Student: What is the target?

Tutor: A DUF3223 domain-containing protein from Pseudomonadota, possibly just one domain of it. All structures and effects here are predictions, with no measured binding behind them.

Student: The target sequence is: MAKAQPIEIAGHEFARKADALAFMKVMLNRYRPGDIVSTVDGAFLVEALKRHPDATSKIGPGVRNFEVRSADYGTQCFWILRTDGSEERFSYKKCV

The starting 75-residue minibinder is: SELARVARRLDEAVERLGRLDSTLERKQREAARARRNDPGRVAQAEAEVLEVHRQEDAPFRLMAVLTARLDQLEQ

Structure prediction before any mutation:
């Protein structure tokens, strides 16, 4: 039987990885470059980031908040704003 | 069964997106390196990044279609 493995992130239950990916794509697209991610979305992203294969290095000393910034060719991505003032991008696609 | 086949295709689309995302990150690093150290390569390196972005469209579209189909089949 082709039952997908469910994923829970920050209290959201997704039946399949594809649902979580779509959710985060929609979330990202609600912002423009330079926007600070909302407190609610940021809480979700903190939990999603823990699933990233490089979670320890991405989180570093701790996450203060998130921002959306320009990426290549008119795209955009999430950036981690760390508690020590350092910053780093991450791919939400690796967080599932 | 059709449900099993659709689920398998969805898994494959998700896996392809993961591979493209890893390729994208590699190409982005190569482009950054070219901007610092190899101006003659910059145009090609950036074109390669753009091509990976274009390739991600298909698995995202397929995921949406197949998810909708699975929802229909599971009712």
């Amino acid at each position: 039987m082709a039952k997908a493995q469910p994923i829970e992130i920050a209290g959201h239950e997704f039946a399949r990885k594809a649902d979580a990916l779509a959710f985060m794509k929609v979330m990202l697209n609600r912002y423009r470059p330079g926007d600070i991610v909302s407190t609610v979305d940021g809480a979700f992203l903190v939990e999603a980031l823990k699933r990233h294969p490089d979670a320890t290095s991405k989180i570093g000393p701790g996450v203060r908040n998130f921002e959306v910034r320009s990426a290549d060719y008119g795209t955009q991505c999430f950036w981690i704003l760390r508690t020590d003032g350092s910053e780093e991008r991450f791919s939400y696609k690796k967080c599932v | 069964s059709e449900l099993a086949r659709v689920a398998r295709r969805l898994d494959e689309a998700v896996e392809r997106l993961g591979r493209l995302d890893s390729t994208l990150e590699r190409k982005q690093r190569e482009a950054a390196r070219a901007r610092r150290n190899d101006p003659g390569r910059v145009a090609q390196a950036e074109a390669e990044v753009l091509e990976v972005h274009r390739q991600e469209d298909a698995p995202f579209r397929l995921m949406a279609v197949l998810t909708a189909r699975l929802d229909q089949l599971e009712q």

Where does it sit?

Tutor: Its two helices lie across target Arg16 to Lys25, Asp72 to Thr75, and Arg89 to Lys94. Each trial makes substitutions in the parent, the best binder so far.

Student: In the first trial, is Glu56Asn predicted to improve binding?

Tutor: No, it makes predicted binding far worse. Glu56, on the second helix, forms a salt bridge with target Lys93, which the shorter, neutral asparagine hardly reaches. Binder Asp21 also loses its bridge to that lysine, so Glu56 may help hold it in place.

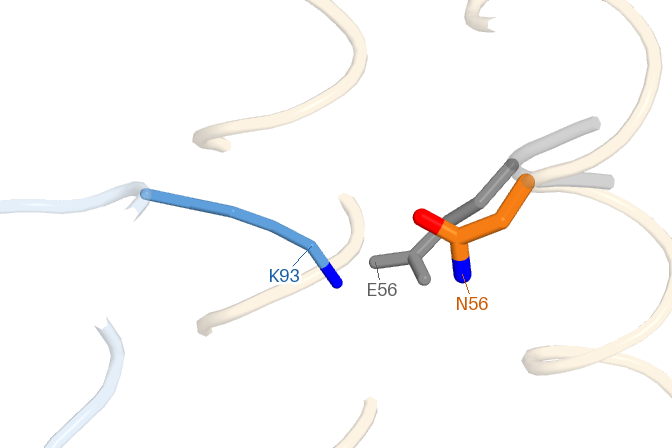
Glu56Asn near target Lys93, with the old side chain gray, the new one orange and target residues blue. Here and below, any dashes link polar atoms that lie close in one sampled model; only those that persist from model to model count as bonds in the text.

Student: Is the Leu3Lys, Asp21Arg, Glu46Lys variant predicted to be better, worse or the same?

Tutor: Far worse, with no reliable placement on the target. In the parent, Leu3 has no steady partner, Glu46 touches target Tyr73, and Asp21, on the first helix, pairs with target Lys93 and Lys94. Arginine could repel those lysines, though its effect isn't isolated.

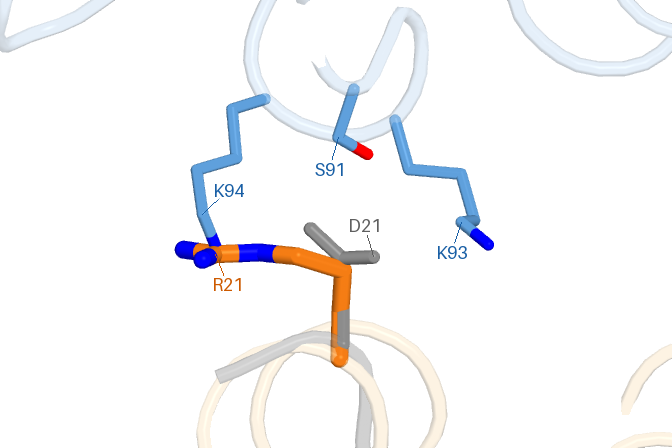
Asp21Arg overlaid on the parent's pose, with target Ser91, Lys93 and Lys94.

Student: Do Gln28Arg, Glu56Met and Arg61Glu make the modelled association less stable?

Tutor: Yes, much less, and the binding mode becomes uncertain. Arg61 has no regular contact, but Gln28 hydrogen-bonds to target Asp72 and Arg89, and methionine cannot replace Glu56's salt bridge. Either loss could matter.

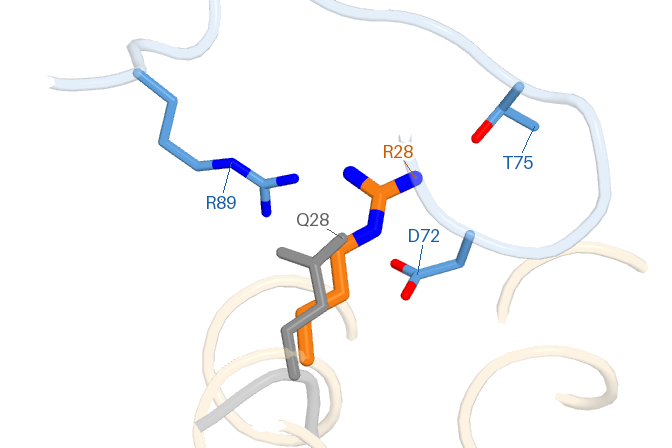
Gln28Arg overlaid on the parent's pose, with target Asp72, Thr75 and Arg89.

Student: I need a binder at least as good as the parent. Does Arg54Glu clear that bar?

Tutor: Yes, it is predicted to surpass it and becomes the parent. Neither side chain touches the target consistently. Elsewhere, binder Arg35 gains a salt bridge to target Asp72 while Gln28 loses its hydrogen bonds. Contacts give no clear explanation, but extra negative charge may suit this lysine-rich site.

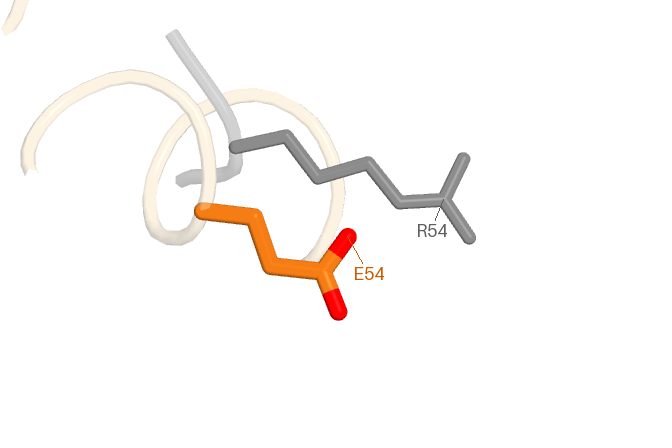
Arg54Glu, with no target residue close enough to draw.

Student: Is Val49Ile predicted to bind more strongly?

Tutor: No, it appears to bind far more weakly. Valine rests against target Asp72, and isoleucine also reaches Tyr73, while binder Arg35's bridge disappears. The extra bulk might shift the helices, but the contacts don't explain so large a drop.

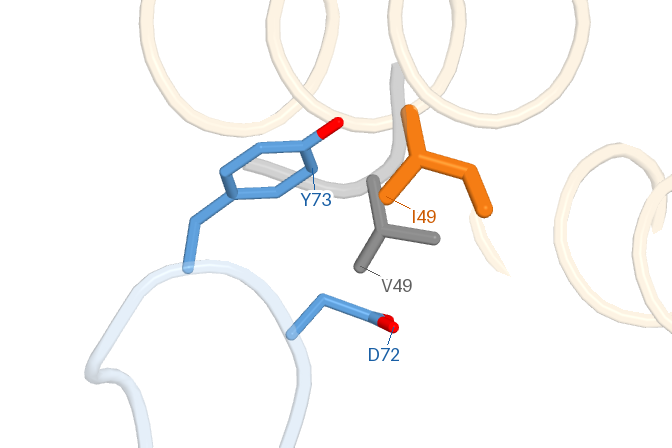
Val49Ile beside target Asp72 and Tyr73.

Student: Are Ala7Glu, Val42Ile and Phe60Trp expected to increase affinity?

Tutor: Yes, an increase is expected, and all three carry forward. Tryptophan keeps phenylalanine's contacts with target Leu21 and Lys25 and trades Lys93 for Tyr92, so its broader ring may cover that patch better. Position 7 goes from touching target Ala2 to grazing Lys3, and position 42 stays off the interface. The credit can't be divided here.

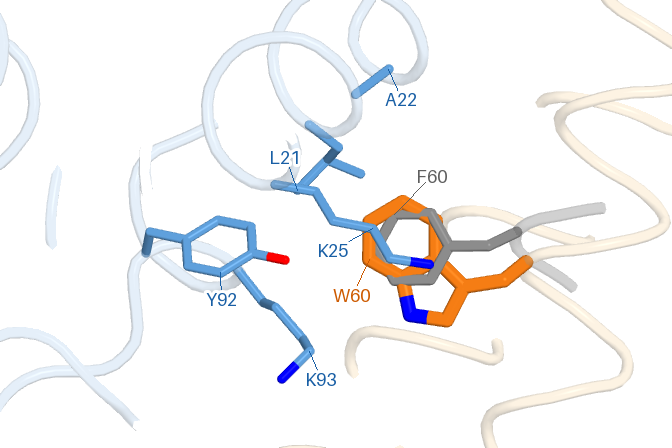
Phe60Trp among target Leu21, Ala22, Lys25, Tyr92 and Lys93.

Student: Do Leu10Phe, Glu25Lys and Leu70Tyr improve predicted binding?

Tutor: No, they make it far worse, leaving no dependable pose. The parent's Leu10 and Leu70 lie against target Ala18 and Arg16, where rings might crowd. Lysine at 25 also replaces a salt bridge to target Lys94 with a like charge.

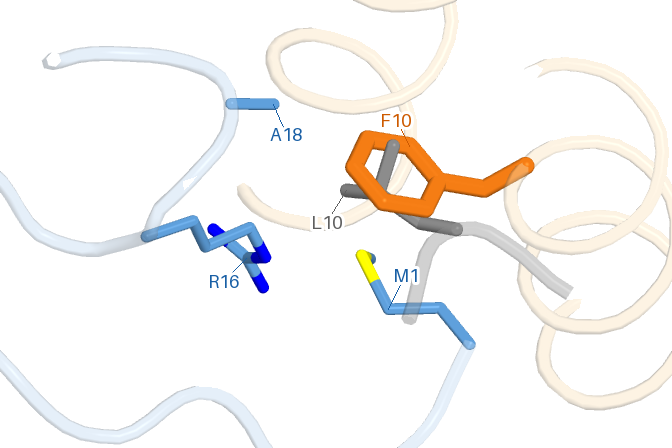
Leu10Phe with target Met1, Arg16 and Ala18.

Student: How does the Val14Tyr, Glu46Ile, Met63Phe variant compare in the predictions?

Tutor: It is far worse, and its position is unresolved. Binder Val14 and Met63 both meet target Ala18, so two aromatic rings may overfill that space. Glu46, which has a backbone hydrogen bond with target Tyr73, changes too, so the cause is uncertain.

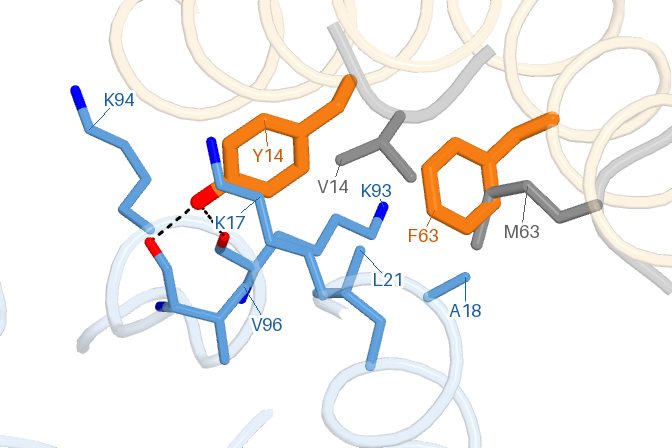
Val14Tyr and Met63Phe with target Lys17, Ala18, Leu21, Lys93, Lys94 and Val96.

Student: Do Leu17Pro, Glu25Gln and Leu50Arg destabilize the association?

Tutor: Yes, it is predicted to be less stable. Proline still touches target Lys93 but tends to distort helices. Glutamine gives up the salt bridge to target Lys94, and binder Asp21 loses its own bridge there. Arginine only brushes target Tyr73, where leucine sits against the ring.

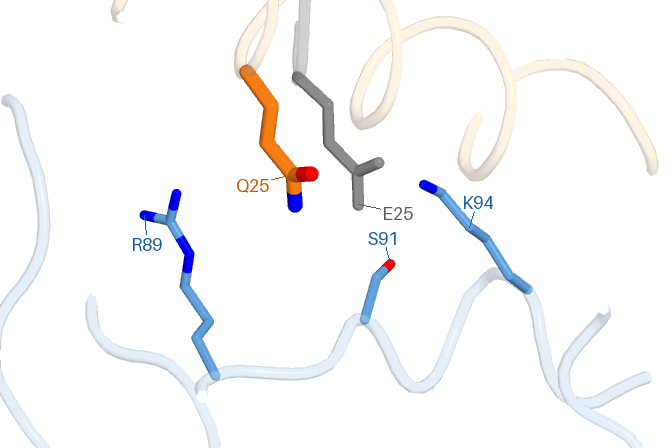
Glu25Gln near target Arg89, Ser91 and Lys94.

Student: Does the Asp21Tyr, Glu25Asp, Trp60Glu variant at least match the parent?

Tutor: No, it is predicted to fall far short, with no trustworthy pose. Tyrosine removes a charge facing the target's lysines, aspartate shortens the reach toward Lys94, and glutamate replaces the ring covering target Leu21 and Tyr92. Any could contribute.

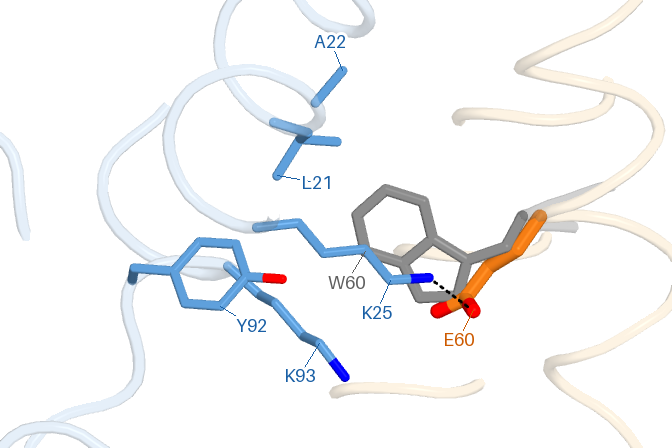
Trp60Glu with target Leu21, Ala22, Lys25, Tyr92 and Lys93.

Student: With Glu56Met and Trp60Phe, is stronger binding predicted?

Tutor: No, it appears far weaker, without a settled binding mode. Phenylalanine at 60 is compatible with a bound pose in earlier parents, so suspicion falls on losing Glu56's salt bridge to target Lys93.

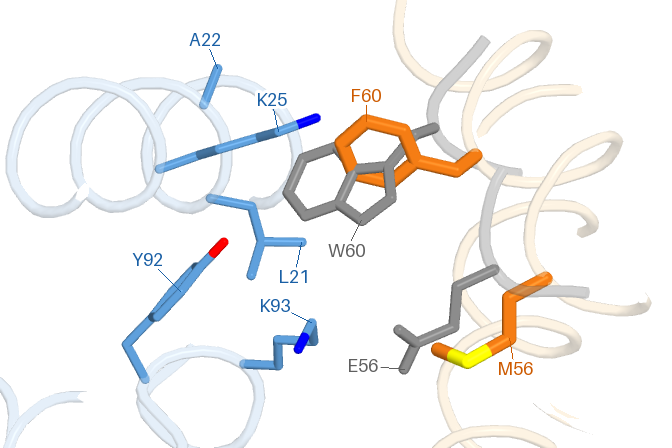
Trp60Phe and Glu56Met overlaid on the parent's pose, with target Leu21, Ala22, Lys25, Tyr92 and Lys93.

Student: Are Asp21His, Leu50Ala and Glu56Asp expected to raise affinity?

Tutor: No, a large decrease is expected, and the binder has no clear placement. Alanine trims the side chain facing target Tyr73. The other two alter the acids around target Lys93: histidine lacks the negative charge, and aspartate may be too short.

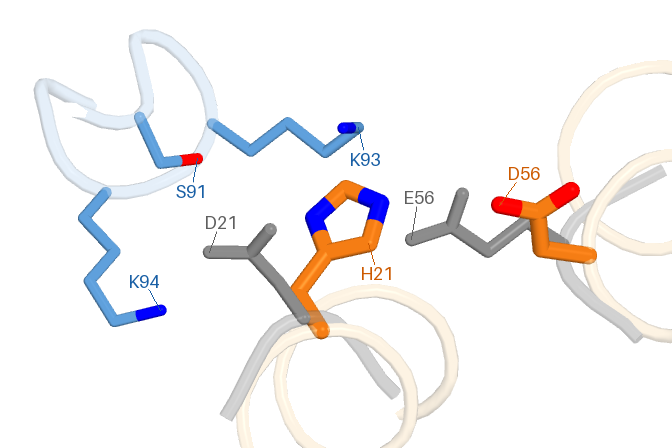
Asp21His and Glu56Asp overlaid on the parent's pose, with target Ser91, Lys93 and Lys94.

Student: Do Ala47Arg, Leu50Arg and Ala58Arg improve binding in the model?

Tutor: No, they are roughly neutral, and the parent stays. Arg47 and Arg58 make no steady contact, while Arg50 lies against target Tyr73 as leucine does. Added positive charge seems tolerable here, so overall charge alone is a poor guide.

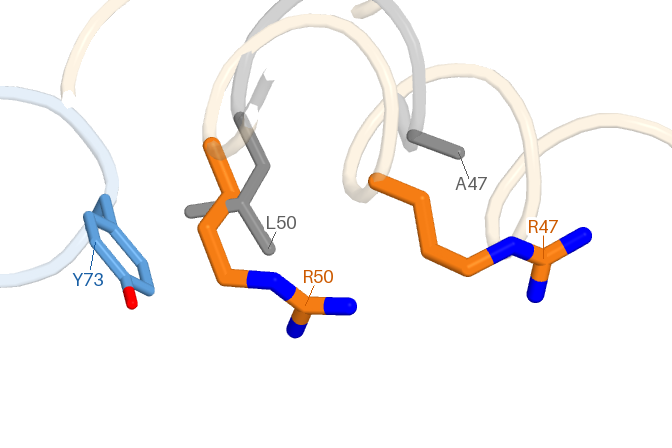
Leu50Arg and Ala47Arg near target Tyr73.

Student: Is the Asp21Lys, Leu70Phe variant predicted to be better, worse or the same?

Tutor: Far worse, with no convincing pose. Lysine puts a positive charge where aspartate pairs with target Lys93 and Lys94. Repulsion is plausible, although the ring replacing leucine beside target Arg16 may also hurt.

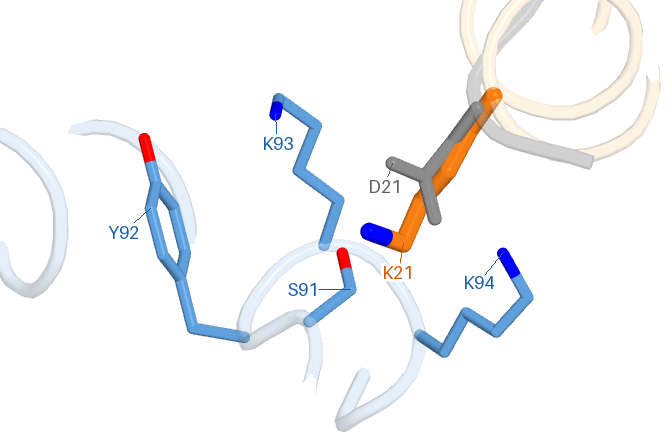
Asp21Lys overlaid on the parent's pose, with target Ser91, Tyr92, Lys93 and Lys94.

Student: Do Glu7Ala and Trp60Phe make the computed association less stable?

Tutor: Yes, it becomes less stable. Phenylalanine trades target Tyr92 back for Lys93, and alanine only skims target Ala2. Binder Ile42 remains, so the earlier gain seems to need Trp60, Glu7 or both. Tryptophan's fuller contact makes it the likelier contributor.

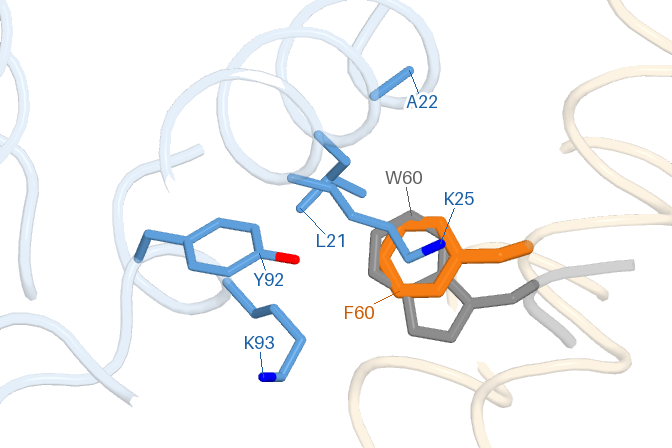
Trp60Phe among target Leu21, Ala22, Lys25, Tyr92 and Lys93.

Student: Does the Ser22Asp, Leu50Ala variant meet the parent's standard?

Tutor: Yes, it is predicted to exceed it and becomes the parent. Serine barely reaches target Lys94, whereas aspartate forms a salt bridge. Alanine still touches target Tyr73, which now also meets binder His53 and hydrogen-bonds to Glu54, perhaps because there is more room. Either substitution could be responsible.

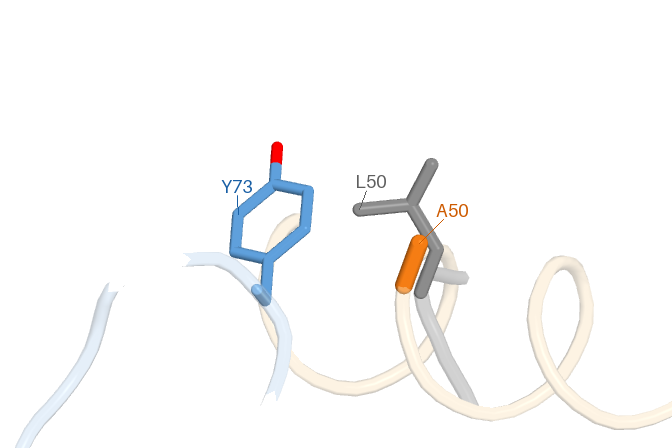
Leu50Ala beside target Tyr73.

Student: Is the Glu25Ile, Glu54Arg variant predicted to bind more strongly?

Tutor: No, it appears to bind far more weakly. Glu25's salt bridge to target Lys94 and Glu54's hydrogen bond to target Tyr73 vanish, and neither replacement finds a steady partner. Binder Asp21 also loses its bridge to Lys94, suggesting these acids support one another.

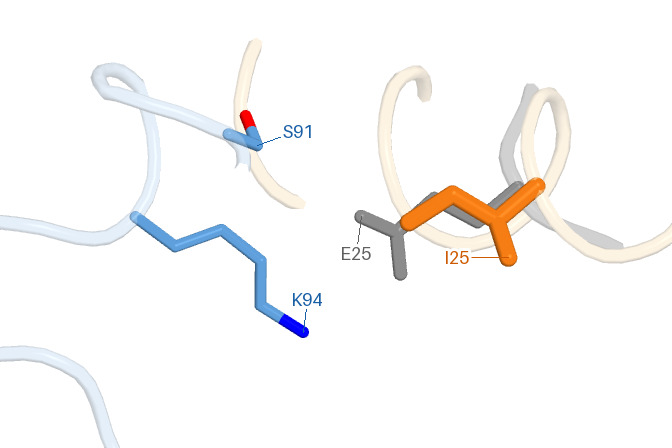
Glu25Ile near target Ser91 and Lys94.

Student: Is Asp21Gln expected to increase affinity?

Tutor: No, a large decrease is expected. Glutamine hydrogen-bonds to target Ser91 and Lys93 but cannot form aspartate's salt bridges to Lys93 and Lys94. Farther away, binder Glu74 loses its bridge to target Arg16. This lone substitution suggests that hydrogen bonding cannot replace the charge, consistent with every other variant at 21.

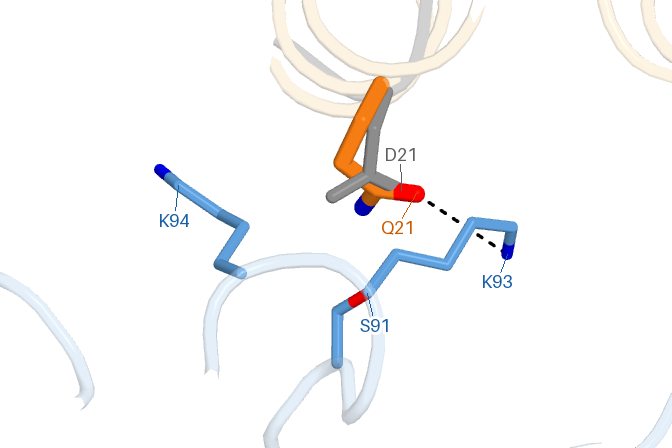
Asp21Gln with target Ser91, Lys93 and Lys94.

Student: Which design is best overall?

Tutor: The one carrying Ala7Glu, Ser22Asp, Val42Ile, Leu50Ala, Arg54Glu and Phe60Trp. It is predicted to bind far better than the start, with a confidently modelled interface.

Its sequence is: SELARVERRLDEAVERLGRLDDTLERKQREAARARRNDPGRIAQAEAEVAEVHEQEDAPWRLMAVLTARLDQLEQ

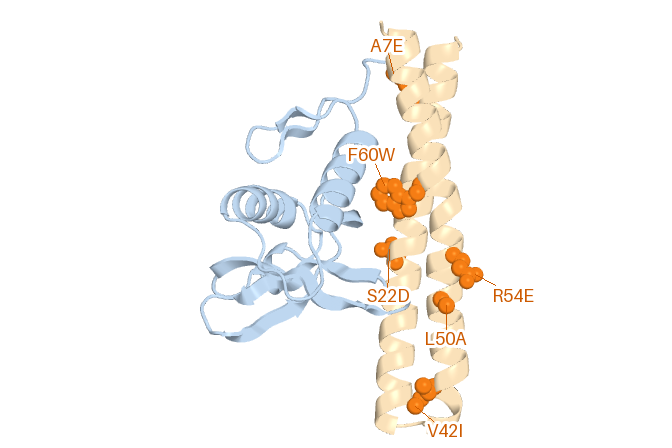
The final complex, with the target pale blue, the binder pale orange and side chains that differ from the start as orange spheres.

Student: What does this target want from a binder?

Tutor: The predictions chiefly favor acids around target Lys93 and Lys94. Binder Asp21 and Glu56 have the clearest support, with Glu25 and Asp22 supported by combined substitutions. They also favor Trp60 over target Leu21, Lys25 and Tyr92, and Glu54 with Ala50 beside target Tyr73.

The best design keeps nonaromatic hydrophobic residues at 10, 14 and 63 around target Ala18. It also retains Gln28 and His53 by target Asp72, and Leu70, Asp71 and Glu74 against target Arg16, though none of these is tested alone.

The predictions argue against neutralizing or reversing the acids at 21, 25 and 56, and against isoleucine at 49. More tentatively, they disfavor aromatic rings at 10, 14, 63 and 70, and proline within the first helix.